Engineer: The target is a Cytophagia protein containing a co-chaperone DjlA N-terminal domain. Its site is a mostly helical surface with charged patches, a tryptophan and a cluster of aliphatic side chains.

The target sequence is: MDIEKREIYRSIAELAYVIAIADKGLSAEERFAFTKIAEEELDFESWAAQSRFELLDEVIQPSIEKAYKDALHDLKKHKDHFTPEMKETAIRVMHKVAKACSGFSPKEATIIDRFKKDLETL

The starting 74-residue minibinder is: GISPEFFQKFDSLADELAEIVANAKDKDEAVRAIYAGQRILEALVLTDPSLTSGDQAQLRRVAFEKLKVVRAQR

Here is the predicted structure of the unmutated complex.
Amino acid sequence: MDIEKREIYRSIAELAYVIAIADKGLSAEERFAFTKIAEEELDFESWAAQSRFELLDEVIQPSIEKAYKDALHDLKKHKDHFTPEMKETAIRVMHKVAKACSGFSPKEATIIDRFKKDLETL
Amino acid sequence: GISPEFFQKFDSLADELAEIVANAKDKDEAVRAIYAGQRILEALVLTDPSLTSGDQAQLRRVAFEKLKVVRAQR
């Protein structure tokens, strides 16, 4: 039960990473903002999400497109556990990250719109 | 705080996982090993109720520094 939720939350963290790097590199302020957003939105499973975000930022550093596709692939793998409430949470996390990164840019808006469309075909 | 016994167990496991990453045949295998290692270390950390969120962040930092050294070699 918690295993699938953790995997979904790791994927949400990867989407947050995509938003965070969409216009420019990650700042310390943006990293701190994600920690707070994860604690608020992802509950006691936020450790898995925070660990994934930090791994992506500090170690793996994937391209935007690879990170986005990997997140969608993993969400599709766990789609039976990816509830409407979790979908709303993912969108809310992406929006909060976008706002924390010094304004909501057209590029971030495009990625969120893409995600909303991709959610229709999971 | 982190007990010396727990830290030694975590640090040793993180070293073993970093070694696996270092011996990966290509970048994709290295990334897969990193993700698998994250799940293993996470399971260890989450089973100890005495660890604070600050302790957990410190332990993540320890593991990440080992992985950064390995990344620099690749």
């Amino acid at each position: 039960m918690d295993i699938e939720k953790r995997e979904i939350y790791r994927s949400i963290a990867e989407l947050a990473y995509v938003i965070a790097i969409a216009d420019k590199g990650l700042s310390a302020e943006e990293r701190f903002a994600f920690t707070k957003i994860a604690e608020e939105e992802l509950d006691f499973e936020s450790w898995a999400a925070q660990s994934r975000f930090e791994l992506l930022d500090e170690v793996i550093q994937p391209s935007i497109e690879k990170a986005y596709k990997d997140a969608l692939h993993d969400l599709k793998k766990h789609k039976d556990h990816f509830t409407p409430e979790m979908k709303e949470t993912a969108i809310r996390v992406m929006h909060k990250v976008a706002k924390a990164c010094s304004g909501f840019s057209p590029k971030e808006a495009t990625i969120i719109d893409r995600f909303k469309k991709d959610l229709e075909t999971l | 705080g982190i007990s010396p016994e727990f830290f030694q167990k975590f640090d040793s496991l993180a070293d073993e996982l970093a070694e696996i990453v270092a011996n990966a045949k290509d970048k994709d295998e290295a990334v897969r090993a990193i993700y698998a290692g994250q799940r293993i270390l996470e399971a260890l950390v989450l089973t100890d109720p005495s660890l604070t969120s600050g302790d957990q962040a410190q332990l993540r930092r320890v593991a990440f520094e080992k992985l950064k050294v390995v990344r620099a070699q690749r």

Analyst: All structures and binding effects here come from computation, not measurement. Each design makes substitutions in the best binder so far, the reference, and is compared with it.

Engineer: Binder Gln38 hydrogen-bonds to target Ser51 and Arg52, while binder Phe64 rests against target Glu54 and Leu55. Would Gln38 to Glu with Phe64 to Tyr tighten or loosen the grip?

Analyst: Loosen it greatly, by prediction. No reliable bound arrangement emerges, and neither substitution can be blamed alone.

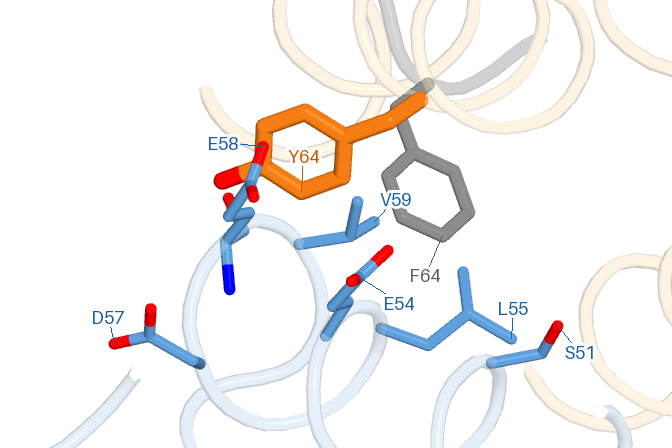
Phe64 to Tyr is overlaid on the reference pose near target Glu54 and Leu55, with the old side chain gray, the new one orange and target residues blue. Each close-up shows one of several predicted models, with close polar atoms joined by dashes; the text counts only contacts that most of the models share.

Engineer: Binder Glu42 forms a salt bridge with target Arg10 and touches target Trp47. What does Glu42 to Gln do to binding?

Analyst: Decline, and the predicted drop is large. The binder has no dependable placement, plausibly because a neutral amide cannot keep the salt bridge.

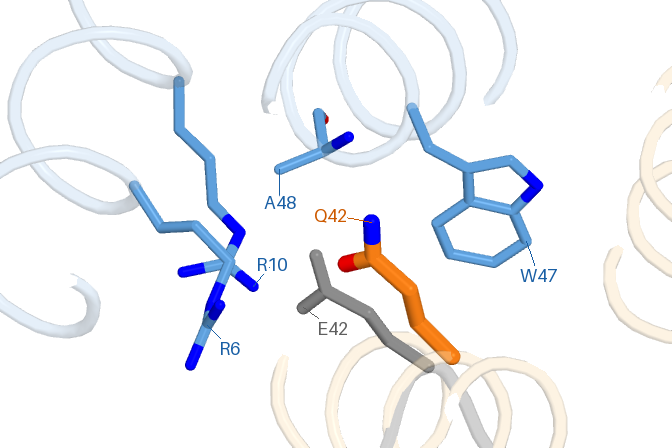
Glu42 to Gln is overlaid on the reference pose near target Arg10 and Trp47.

Engineer: Binder Arg71 hydrogen-bonds to the target's Glu58 backbone and touches its Val59. Is Arg71 to Phe worse than the reference?

Analyst: No, it is predicted to be far better, and becomes the reference. The ring lies against target Val59 and Ile60, a nonpolar patch that probably suits it better than a charged group.

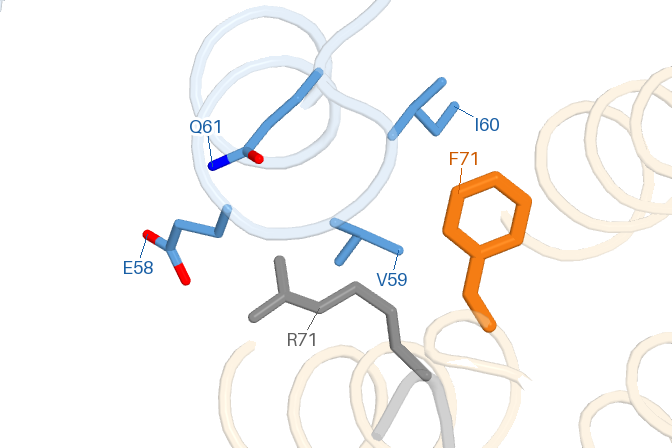
Arg71 to Phe is shown beside target Glu58, Val59 and Ile60.

Engineer: With that ring on target Val59 and Ile60, should Phe71 to Val be avoided?

Analyst: Yes, predicted binding drops sharply. Valine only grazes target Val59, apparently too short to cover the patch.

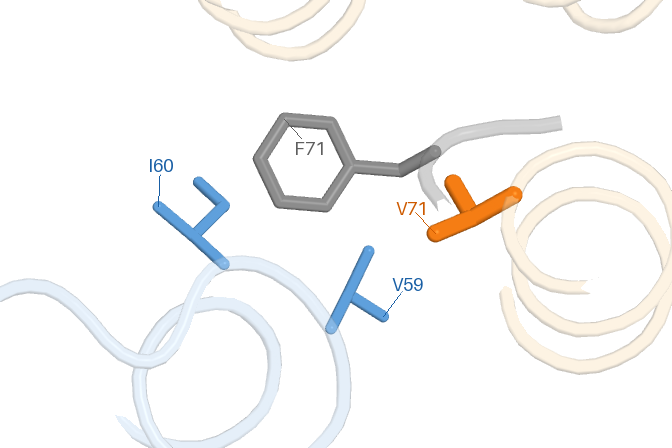
Phe71 to Val is shown beside target Val59 and Ile60.

Engineer: On the binder's second helix, Ile34 contacts target Leu55 and Ile60. Is Ile34 to Ser favorable?

Analyst: No, strongly unfavorable in the model. Serine scarcely reaches target Leu55, and binder Phe71 loses target Ile60. A small polar group likely leaves this hydrophobic cluster underfilled.

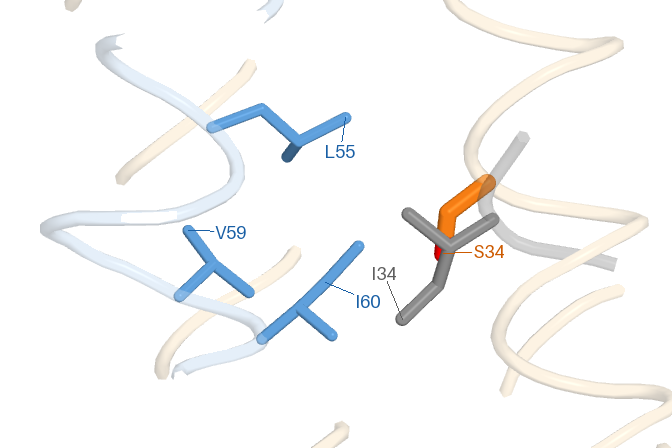
Ile34 to Ser is shown near target Leu55, Val59 and Ile60.

Engineer: On the binder's third helix, Phe64 now touches target Glu54, Leu55 and Val59. Would Phe64 to Val tighten or loosen the grip?

Analyst: Tighten it, by prediction, so Val64 joins Phe71 in the reference. Valine contacts target Glu58, and binder Gln38 moves its backbone hydrogen bond from target Ser51 to Ala48. Less bulk may let the helices settle differently, though the contacts offer no clear explanation.

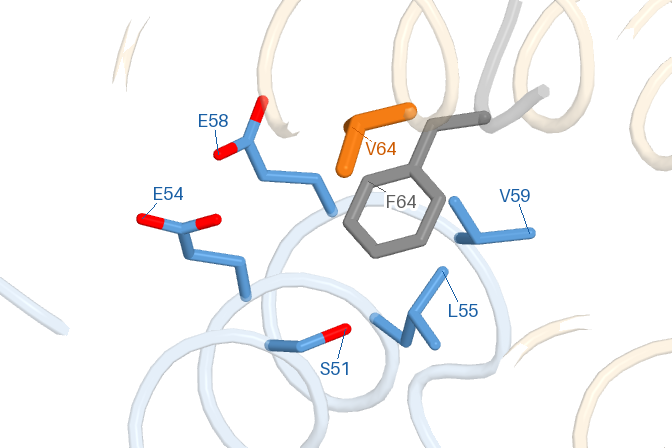
Phe64 to Val is shown near target Glu54, Leu55 and Glu58.

Engineer: Binder Tyr35 lies against target Arg52 and Ile60. What verdict describes Tyr35 to Arg?

Analyst: Decline, a steep one in predicted binding, with no trustworthy pose. Arginine probably sacrifices ring packing while bringing positive charge toward target Arg52.

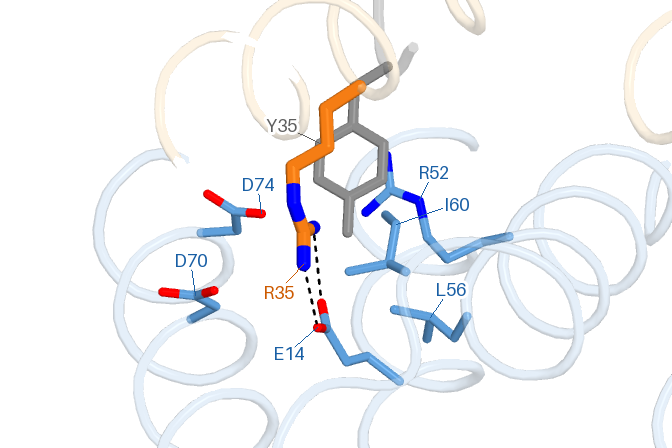
Tyr35 to Arg is shown near target Arg52, Leu56 and Ile60.

Engineer: Binder Arg60 touches the target's Trp47 and Ser51, hydrogen-bonds to its Gln50 and pairs with its Glu54. Is Arg60 to Leu worse than the reference?

Analyst: Yes, it is expected to bind worse. Leucine retains only target Trp47, and the binder shifts position. Losing arginine's reach and polar interactions is the likely cost.

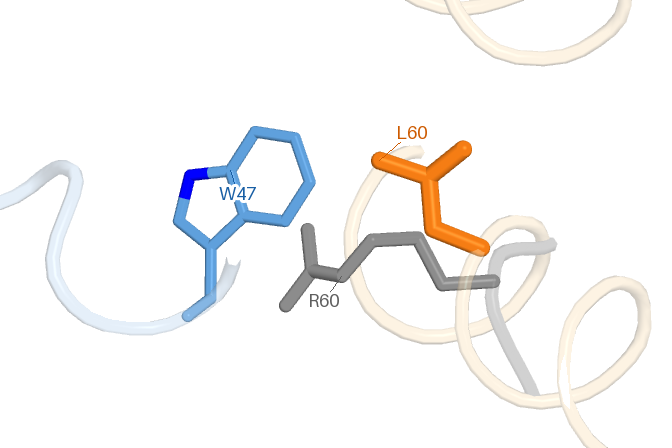
Arg60 to Leu is shown beside target Trp47, with the old binder overlaid on the new pose.

Engineer: Binder Gln56 also touches target Trp47. Should Gln56 to Lys be avoided?

Analyst: Not necessarily; it is predicted to be about neutral, and the reference stands. Lysine keeps that contact, suggesting either long side chain can lie against the ring.

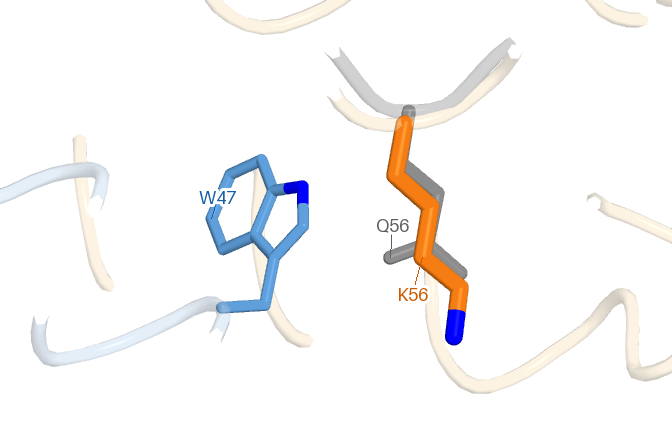
Gln56 to Lys is shown beside target Trp47.

Engineer: Binder Gln38 hydrogen-bonds to the target's Ser51, Arg52 and Ala48 backbone, and touches its Leu55. Could you say whether Gln38 to Asn is favorable?

Analyst: Neither favorable nor harmful, as modelled. The shorter amide keeps target Ser51 and Leu55, so the other hydrogen bonds seem dispensable. The reference retains glutamine.

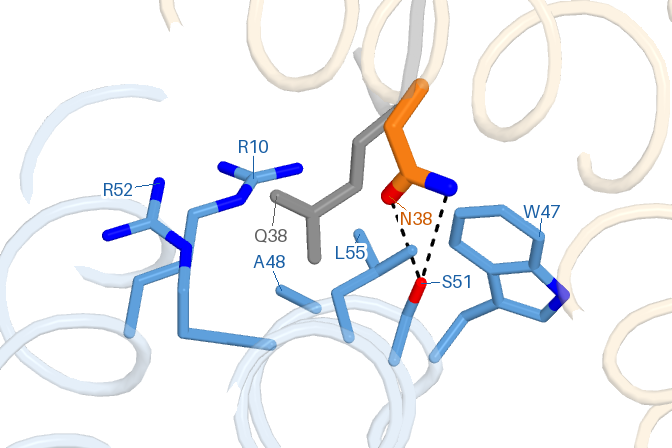
Gln38 to Asn is shown near target Ser51, Arg52 and Leu55.

Engineer: Would replacing that same hydrogen-bonding amide, Gln38 to Phe, tighten or loosen the grip?

Analyst: Neither, the prediction suggests, so the reference is unchanged. The ring meets target Trp47, Ser51 and Leu55, perhaps making up in packing what it loses in hydrogen bonds.

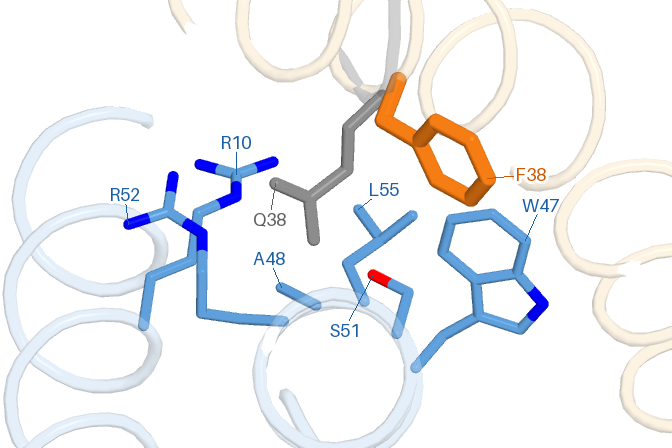
Gln38 to Phe is shown near target Trp47, Ser51 and Leu55.

Engineer: Still beside target Ser51 and Arg52, how would you sum up Gln38 to Arg?

Analyst: A large predicted decline. Arginine keeps target Ser51 and Leu55 and even forms a salt bridge with target Glu54, so its contacts don't explain the loss. Repulsion from nearby target Arg10 and Arg52 is one possibility.

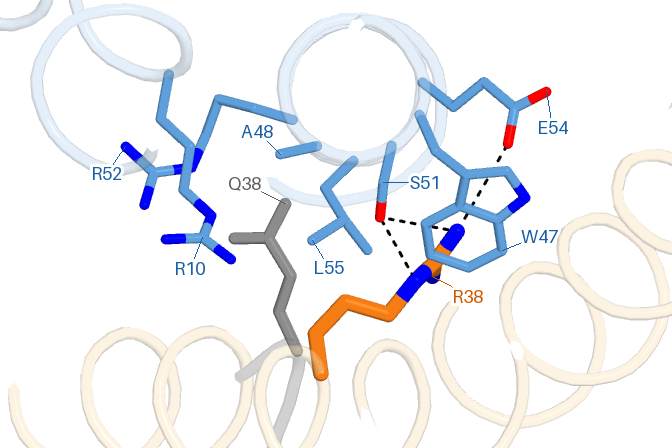
Gln38 to Arg is shown near target Arg10, Ser51, Arg52 and Glu54.

Engineer: Binder Glu42 currently touches the target's Arg6 and Trp47 and pairs with its Arg10. Is Glu42 to Asp worse than the reference?

Analyst: Yes, far worse in the prediction, although the salt bridge and tryptophan contact survive. Given the glutamine result, this position seems to need both glutamate's charge and its length.

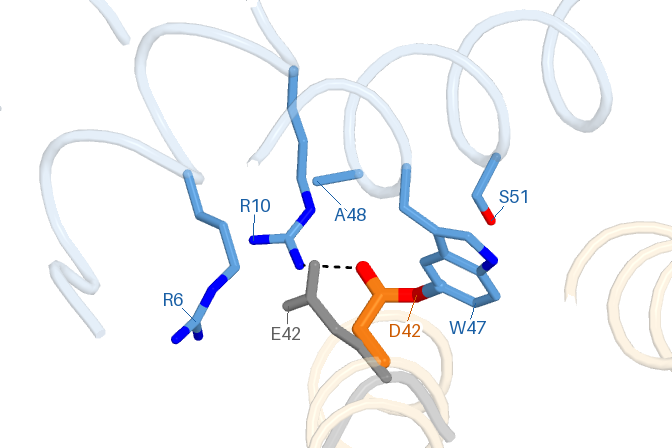
Glu42 to Asp is shown near target Arg6, Arg10 and Trp47.

Engineer: Binder Gln38 has its hydrogen bonds around target Ser51, while binder Ala43 has no lasting target contact. Should Gln38 to Asp with Ala43 to Glu be avoided?

Analyst: No, the pair boosts predicted binding, and both enter the reference. Binder Asp38 forms a salt bridge with the target's Arg10, hydrogen-bonds to its Trp47 and Ser51, and touches its Leu55. Binder Glu43 pairs with target Arg6. Both acids plausibly complement this basic patch, but their contributions cannot be separated.

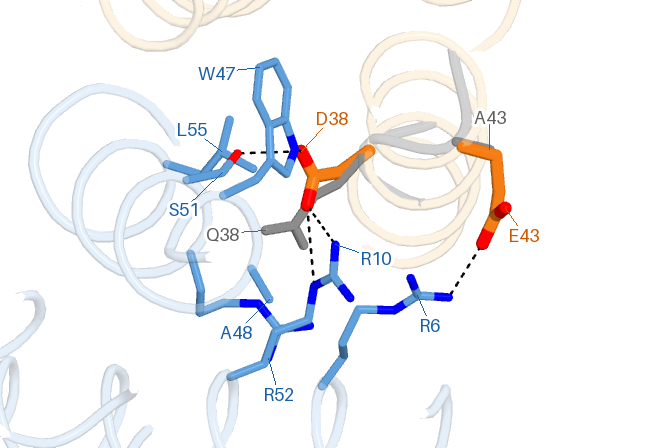
Gln38 to Asp and Ala43 to Glu are shown near target Arg6, Arg10, Trp47 and Ser51.

Engineer: Binder Leu41 just brushes target Trp47, and binder Phe71 covers target Val59 and Ile60. Is Leu41 to Phe with Phe71 to Ala favorable?

Analyst: Roughly neutral, as computed, so neither is carried forward. Binder Phe41 sits against target Trp47, while binder Ala71 hardly reaches target Val59. Since valine at position 71 is costly, a gain at 41 may offset a loss at 71, though neither substitution is isolated.

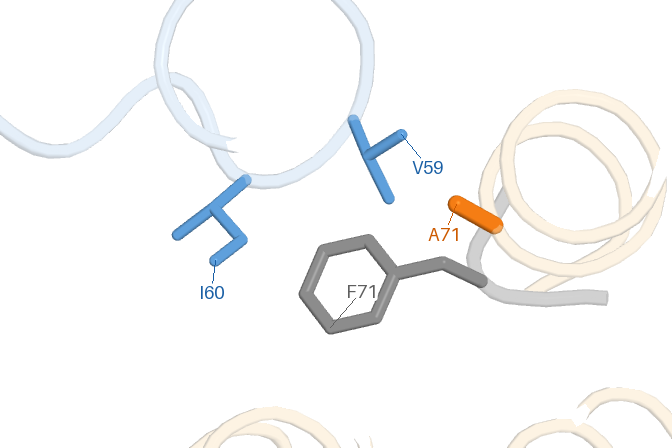
Phe71 to Ala is shown beside target Val59 and Ile60.

Engineer: Binder Asp38 engages target Arg10, Trp47, Ser51 and Leu55, while binder Glu65 sits near the like-charged target Glu58. Would Asp38 to Leu with Glu65 to Lys tighten or loosen the grip?

Analyst: Loosen it, by prediction. Leucine touches target Trp47 and Leu55 without the salt bridge or hydrogen bonds, and lysine finds no steady partner. Those lost polar contacts may matter, but either substitution could contribute.

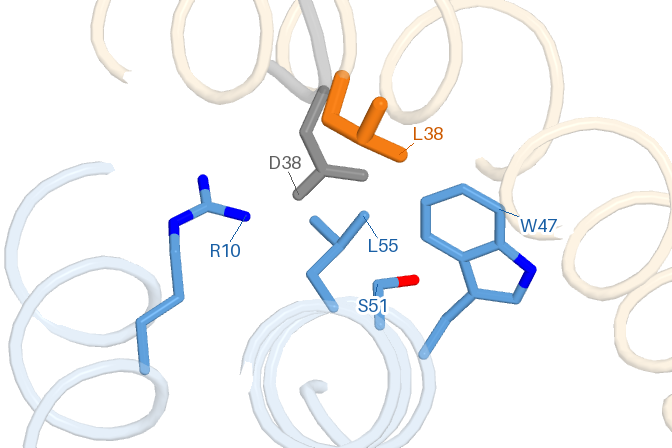
Asp38 to Leu is shown near target Arg10, Trp47, Ser51 and Leu55.

Engineer: Which design ranks highest overall?

Analyst: The one combining Arg71 to Phe, Phe64 to Val, Gln38 to Asp and Ala43 to Glu. It is predicted to bind far better than the start, with a confidently modelled interface.

Its sequence is: GISPEFFQKFDSLADELAEIVANAKDKDEAVRAIYAGDRILEELVLTDPSLTSGDQAQLRRVAVEKLKVVFAQR

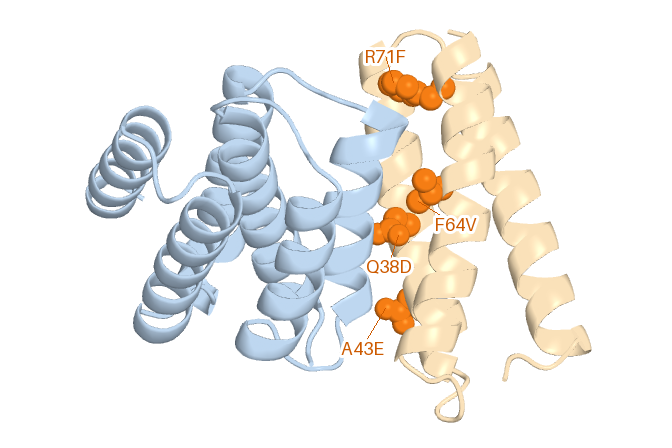
The final complex shows the target in pale blue and the binder in pale orange, with side chains that differ from the start as orange spheres.

Engineer: So what does this target want from a binder?

Analyst: The predictions favor hydrophobic cover over target Leu55, Val59 and Ile60, supplied by binder Ile34, Tyr35 and Phe71, with valine preferred to phenylalanine at binder position 64. They also favor acids facing target Arg6 and Arg10: glutamate specifically at binder position 42, plus Asp38 and Glu43 as a pair. Binder Arg60 usefully spans target Trp47 and Glu54, while binder position 56 accepts glutamine or lysine.

On the binder, they argue against arginine at 35 or 38, serine at 34, leucine at 60, shortening or neutralizing Glu42, and shrinking Phe71 on its own.